# Fitting a nanobody to a polar site on arsenate reductase

A surface rich in charged and hydroxyl-bearing side chains poses a chemical problem: water already serves it well, and a binder must replace that water with suitable partners. The site on this arsenate reductase, from a Paracoccaceae bacterium, was such a surface, spread across helices and loops. The binder was a 120-residue nanobody.

Target sequence: MRIYGLKNCDKCRKAKQNYGLNEIIDVRESPLDDTFMEQVIAQFGDSLINRSSTTWRGLSDDQRAQDIVSLLRAYPALMKRPLIQHDDGSLTVGQIGA

Starting nanobody: EVQLVESGGGLVQPGGSLRLSCTTSTSILDFDIMGWYRQAPGKQRELVASIFYGGITNYADSMKGRFTISRDNARNTVFLEMNNLTTEDTAVYYCNAGLDVGNDRHEEYWGQGTQVTVSS

The two are predicted to dock like this:
């Protein structure tokens, strides 16, 4: 089981504690590889982008018009989190396991 | 507690330049985004420039080419270099920092502001 998110995210820290895991994979430091990114986007699509975030508010119209891959590569904090890859291979976003 | 402290404001003649500084009490890498806003009397606060965690920048269209946002991570400082100032740039300039701690929850911090006055 792997948790992807940001180390400064309280929901990610809570999920780590609830699942008894050693670390959060911080996507600003350890970007999702291309294959995994494609898989995540295929399942969640546009819903993966957090348009309520402070990061989204700080973007220009041109920046906001980019595709999902480009947005997440340039602005990882836009990704809704935690993104959890469960032991059975299933993916969830926003679940903290309690 | 997070504190943002602006400096570098003052009185300048039209066509002049100023460099604003914003020093944070914590690492600027703790934030997802930092930026500068300004508010002129009787107007709404508006974005001037922002810098994201990865170093990408954004500018309001009216500031393009005249203003530069930058940072010094080792000194926990964000800068706004302002060139070719006009009287329309007269405002209180605020440093801002943002952090999203959850999908529906974000934290935002503001400095107290520094006055910039462009007058002959």
């Amino acid at each position: 089981m792997r948790i992807y998110g940001l180390k400064n995210c309280d929901k990610c820290r809570k999920a780590k504690q609830n699942y008894g895991l050693n670390e959060i994979i911080d996507v600003r430091e350890s970007p999702l590889d291309d294959t995994f990114m494609e898989q995540v986007i295929a399942q969640f699509g546009d819903s993966l982008i957090n348009r309520s975030s402070t990061t989204w508010r700080g973007l220009s119209d041109d920046q906001r018009a980019q595709d999902i891959v480009s947005l997440l590569r340039a602005y990882p904090a836009l990704m809704k989190r935690p993104l959890i890859q469960h032991d059975d291979g299933s993916l969830t976003v926003g679940q903290i396991g309690a | 507690e997070v504190q943002l402290v602006e400096s570098g404001g003052g009185l300048v003649q039209p066509g002049g330049s100023l460099r604003l500084s914003c020093t944070t009490s914590t690492s600027i890498l703790d934030f997802d985004i930092m930026g500068w806003y300004r508010q002129a009397p009787g107007k709404q606060r508006e974005l001037v420039a922002s810098i994201f965690y990865g170093g990408i920048t954004n500018y309001a269209d009216s500031m393009k080419g005249r203003f530069t946002i930058s940072r010094d991570n080792a000194r926990n400082t964000v800068f706004l270099e302002m060139n070719n100032l006009t009287t329309e740039d007269t405002a209180v300039y605020y440093c801002n920092a943002g952090l999203d701690v959850g999908n529906d929850r974000h934290e935002e911090y503001w400095g107290q502001g520094t006055q910039v006055t462009v007058s002959s």

All structures, and all verdicts on whether binding rose, fell or held, came from computation rather than measurement. Residues are numbered sequentially along each chain, not by an antibody scheme. Each trial mutated the running best, initially the starting nanobody, and was compared with it.

## 1. I33→F and D100→L

Binder I33, in CDR1, lay against target T54 and G58. Binder D100, in CDR3, contacted target S53 and hydrogen-bonded to T54 and, through its own backbone, R81. Together, I33→F and D100→L sharply decreased predicted affinity.

No reliable binding geometry emerged. Leucine cannot reproduce a carboxylate's hydrogen bonds, and phenylalanine may have crowded the helix, but neither effect was isolated.

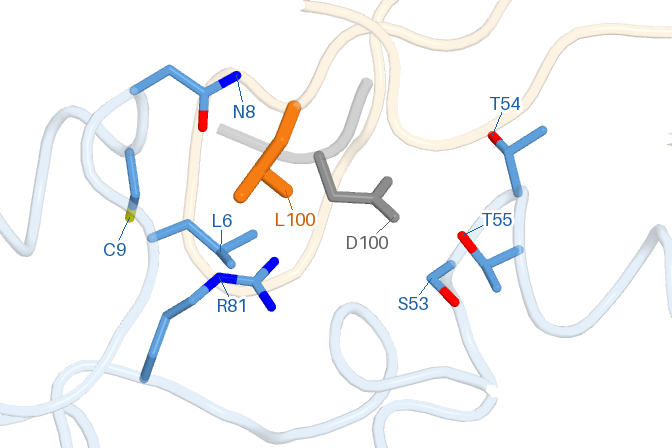
D100→L near target S53, T54 and R81, with the old side chain gray, the new one orange and target residues blue. Each close-up shows one of several predicted models, with close polar atoms joined by dashes; some don't hold up in repeat predictions, and the text doesn't count them.

## 2. N58→E and E108→N

Binder N58, in CDR2, hydrogen-bonded to the target's G58 backbone and touched S60 and Q63, while binder E108 formed a salt bridge with target R57. Modeling suggested that, upon N58→E and E108→N, the binder retained its affinity.

The pose shifted, leaving E58 grazing target R57 and N108 without a lasting partner. New CDR1 contacts with target R28, T54 and T55 may have offset the losses. Neither mutation was kept.

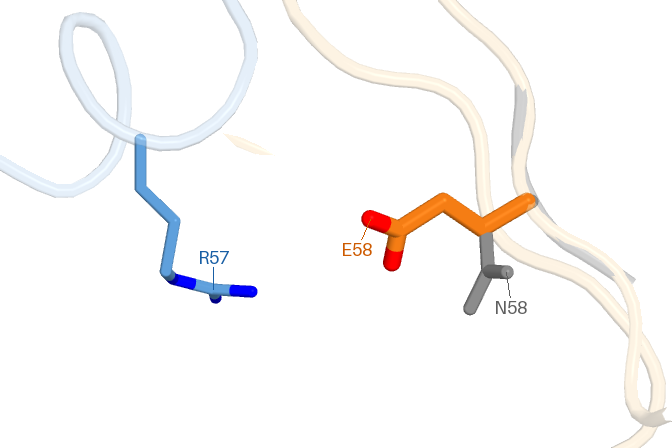
N58→E near target R57, with the old binder superimposed on the new pose.

## 3. L29→M and V101→A

Binder L29 brushed target R28, and binder V101 shared a backbone-to-backbone hydrogen bond with target D10. Probably, L29→M and V101→A left the nanobody binding just as tightly.

M29 found no stable contact, while A101 preserved the bond to D10, which requires no side-chain atoms. The running best was unchanged.

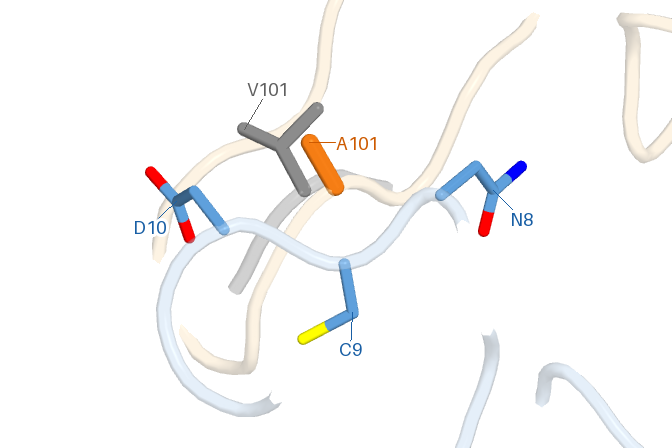
V101→A beside target N8, C9 and D10.

## 4. Y53→W and G102→I

Binder Y53 rested against target R28, and binder G102 lightly touched target C9, D10 and N50. The changes modeled were Y53→W and G102→I, and they appeared to impair binding.

The complex could not be placed with confidence. Either the larger ring or a β-branched residue replacing flexible glycine might have been responsible.

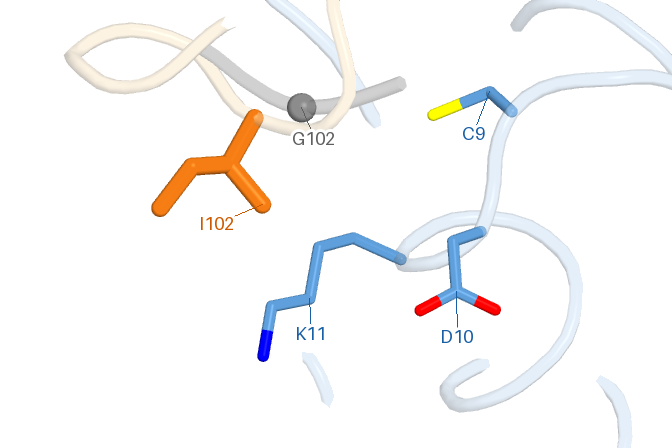
G102→I beside target C9, D10 and K11.

## 5. N103→W

Binder N103 touched target K80 and hydrogen-bonded to the target's R81 backbone and, through its own backbone, N50. In the computation, N103→W appeared to compromise binding.

Tryptophan lay against target K11 and K80 and kept the N50 bond, but lost the one to R81. In this loop arrangement, the added contact apparently did not repay that loss.

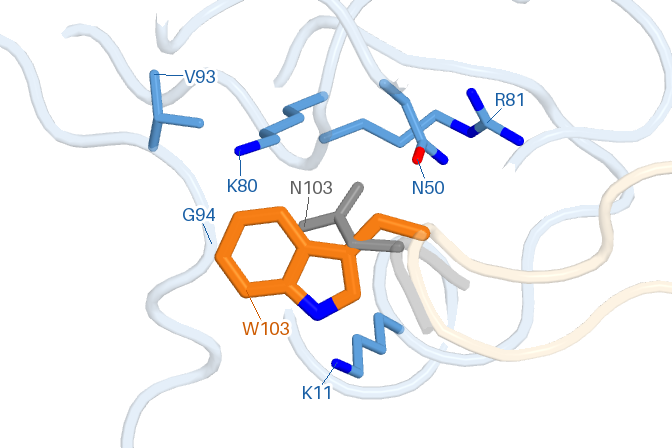
N103→W among target K11, N50, K80 and R81.

## 6. D30→E

Binder D30, in CDR1, only skimmed target N8. The D30→E change did not appreciably alter predicted affinity.

Glutamate reached target R28 as well, but both contacts were faint, and no salt bridge formed. The mutation was not retained.

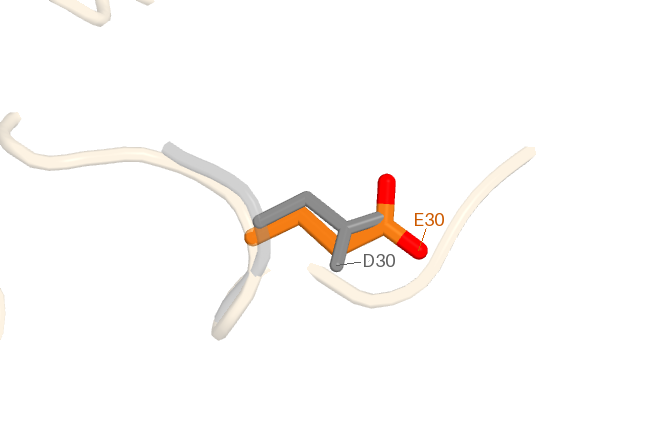
D30→E, with no target residue near enough to draw.

## 7. V101→L and N103→Q

Binder V101 and N103 held the backbones of target D10 and R81, respectively. Modeling suggested that, upon V101→L and N103→Q, the binder lost affinity.

Both hydrogen bonds disappeared, although Q103 still met target N50 and K80 and binder D100 gained bonds to target T55. The longer side chains may have displaced the loop from its backbone partners.

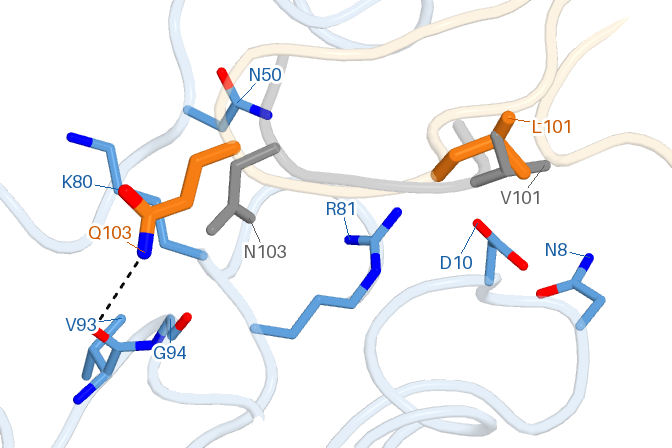
V101→L and N103→Q near target N8, D10, N50, K80 and R81.

## 8. F52→W, N58→Y, N103→D and E108→D

Binder F52 nestled against target T55, L59 and Y75. Binder N58 and N103 bonded to the target backbone, and E108 paired with target R57. Probably, F52→W, N58→Y, N103→D and E108→D left the nanobody binding less tightly.

No dependable pose was found. Enlarging CDR2 while altering polar contacts in CDR3 disturbed too much at once to identify a cause.

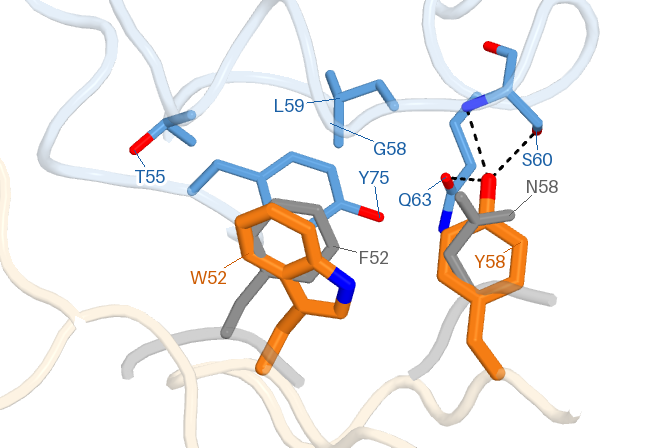
F52→W and N58→Y near target T55, G58, L59, Q63 and Y75.

## 9. G98→A

Binder G98, early in CDR3, made only glancing contact with target T54. The change modeled was G98→A, and it appeared to enhance binding.

Alanine settled against T54, although binder I33 and S50 lost their target contacts. The methyl group plausibly filled a small gap or restricted the loop's flexibility. This variant became the running best.

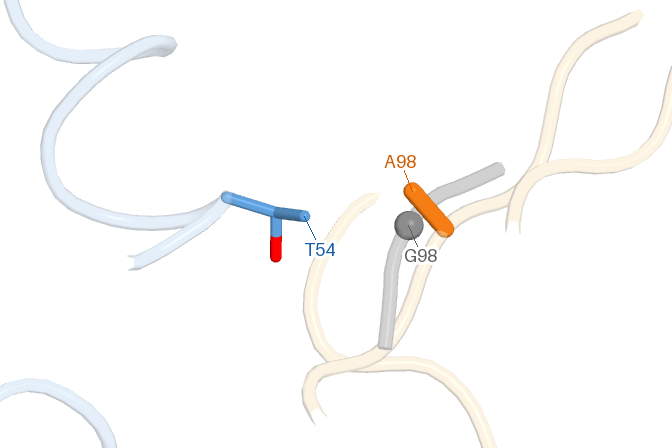
G98→A beside target T54.

## 10. G102→I and N103→T

Binder G102 brushed target C9, N50 and R81, while binder N103 still engaged target N50, K80 and R81. In the computation, G102→I and N103→T appeared to compromise binding severely.

The variant had no trustworthy pose. Adjacent β-branched residues may have strained the turn. Isoleucine at 102 had also featured in trial 4, but never appeared alone.

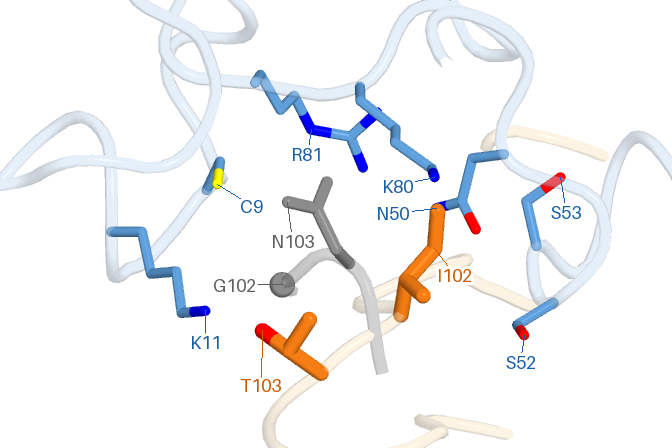
G102→I and N103→T, superimposed on the earlier pose, near target C9, N50, K80 and R81.

## 11. G102→K

Binder G102 again began with only faint contacts to target C9, N50 and R81. The G102→K change increased predicted affinity.

Lysine lay against target D10, where its positive charge may have helped, although no salt bridge was seen. Bulk alone was evidently no obstacle here. The interface also rearranged: binder D32 exchanged its salt bridge with target R28 for contact with T54, binder L99 gained a backbone hydrogen bond to T54, and binder A98 lost its contact there. K102 was carried forward.

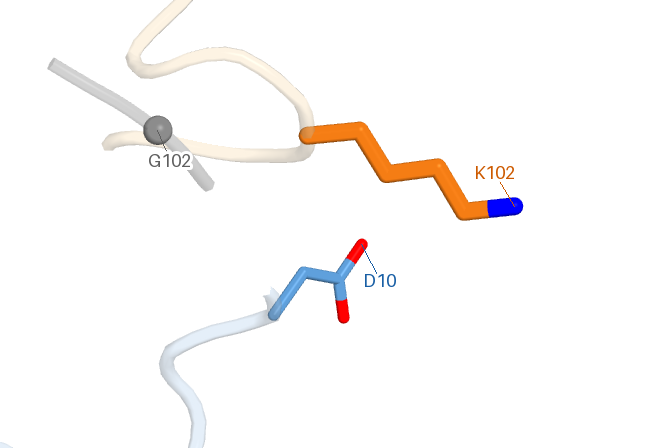
G102→K beside target D10, with the old binder superimposed on the new pose.

## 12. H106→E

Binder H106, in CDR3, hydrogen-bonded to target T54 and leaned against T54 and R57. Modeling suggested that, upon H106→E, the binder lost much of its affinity.

No convincing pose remained, despite the apparent opportunity to pair glutamate with arginine. The position may have needed a compact ring against R57, or tolerated negative charge poorly.

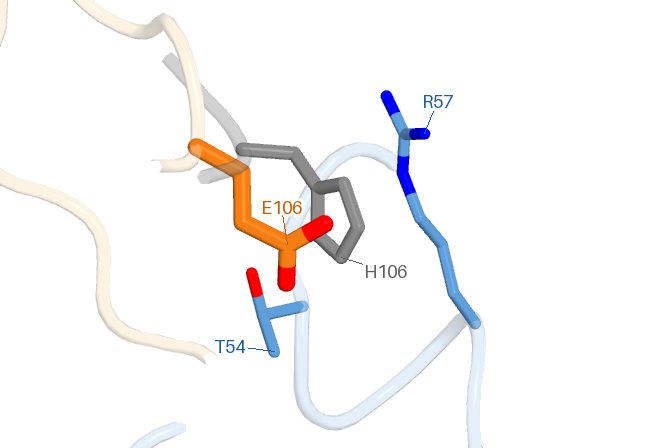
H106→E, superimposed on the earlier pose, near target T54 and R57.

## 13. D30→E

In the running best, now carrying A98 and K102, binder D30 still skimmed target N8. Probably, D30→E left the nanobody binding just as tightly.

Glutamate made the same marginal contact, consistent with a peripheral position. Aspartate stayed.

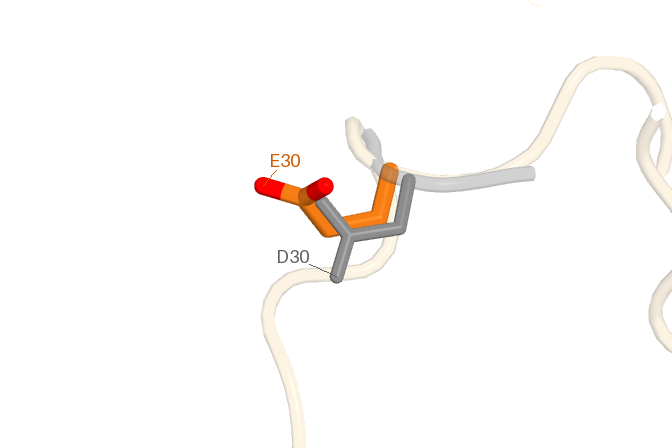
D30→E, with no target residue within drawing range.

## 14. L29→I, L99→Q, N103→W and H106→P

Binder L29 and, by this stage, N103 had no persistent target contact. Binder L99 and H106 hydrogen-bonded to target T54, and H106 also touched R57. The changes modeled were L29→I, L99→Q, N103→W and H106→P, and together they appeared to enhance binding.

W103 hydrogen-bonded to target D10 and lay against D10, K11 and K14; an indole suits such a patch, offering an NH donor and a broad face for lysine chains. The I29 backbone bonded to target R28, and P106 kept contact with R57, while Q99 merely grazed T54.

Unlike in trial 5, tryptophan replaced an asparagine that had already lost its partners, which may explain the contrast, although no single mutation could be credited. All four were carried forward.

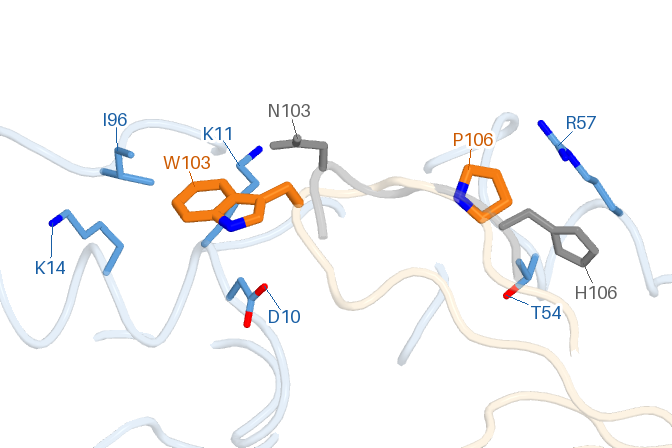
N103→W and H106→P near target D10, K11, K14, T54 and R57.

## 15. I28→L and P106→H

Binder I28 had no regular contact with the target, and binder P106 rested against target R57. In the computation, I28→L and P106→H appeared to boost binding.

The restored histidine regained its hydrogen bond to target T54 while touching R57, and the binder's Q99 backbone also bonded to T54. L28 remained unengaged, making histidine the likelier contributor, though this was not isolated. Both mutations entered the running best.

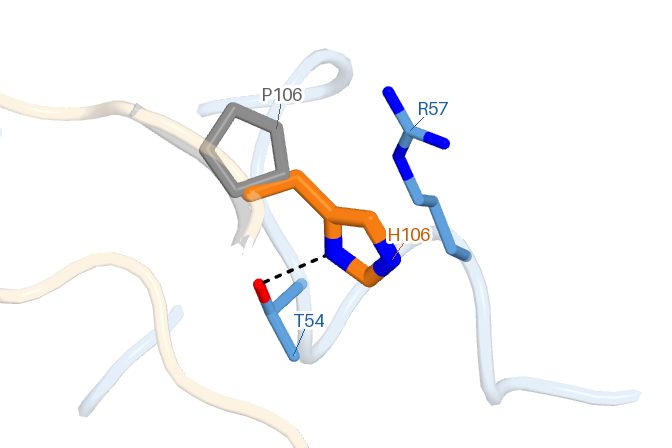
P106→H beside target T54 and R57.

## 16. V101→Y

Binder V101 fitted against target N8 and C9 and held its backbone bond to D10. The V101→Y change greatly decreased predicted affinity.

Tyrosine kept the bond and the N8 contact but lost C9, a modest change for so large a penalty. Read alongside the alanine and leucine variants, the result suggested limited room.

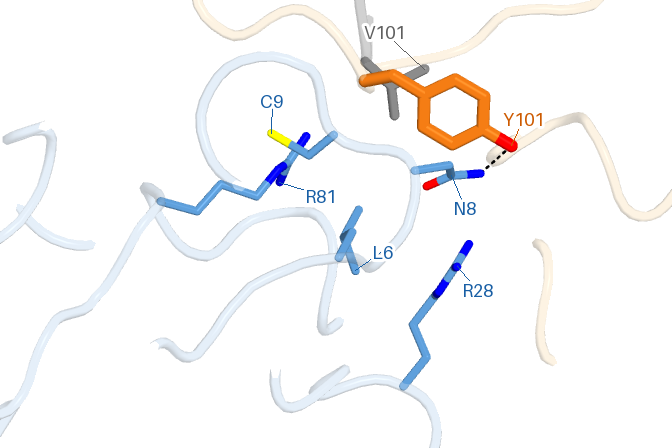
V101→Y among target L6, N8, C9, R28 and R81.

## What the predictions favored

The overall best came from trial 15. It carried I28→L, L29→I, G98→A, L99→Q, G102→K and N103→W, with a confidently modeled interface and far better predicted binding than the start.

Final nanobody: EVQLVESGGGLVQPGGSLRLSCTTSTSLIDFDIMGWYRQAPGKQRELVASIFYGGITNYADSMKGRFTISRDNARNTVFLEMNNLTTEDTAVYYCNAAQDVKWDRHEEYWGQGTQVTVSS

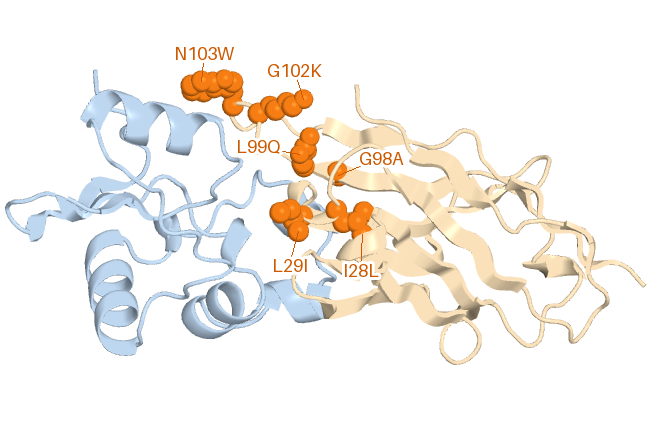
The final complex, with the target pale blue, the binder pale orange and side chains differing from the start as orange spheres.

The predictions favored polar partners around target T54: binder D100, which also formed a salt bridge with target R81, the Q99 backbone, and H106, whose ring lay against target R57. Nearby, alanine was preferred to glycine at binder position 98.

At target N8 through K14, they favored a small side chain at binder 101, lysine at 102 and an acidic D104 paired with target K11. Tryptophan at 103 succeeded only in the later, remodeled loop.

In CDR2, binder F52 and I56 covered the patch around target Y75, Y53 met target R28, and N58 bonded to target G58 and Q63. These residues were never varied singly, so their necessity remained uncertain.

The clearest things to avoid were tyrosine at binder 101 and glutamate at 106. Isoleucine at 102 and leucine at 100 were suspect, but only on the evidence of combined mutations.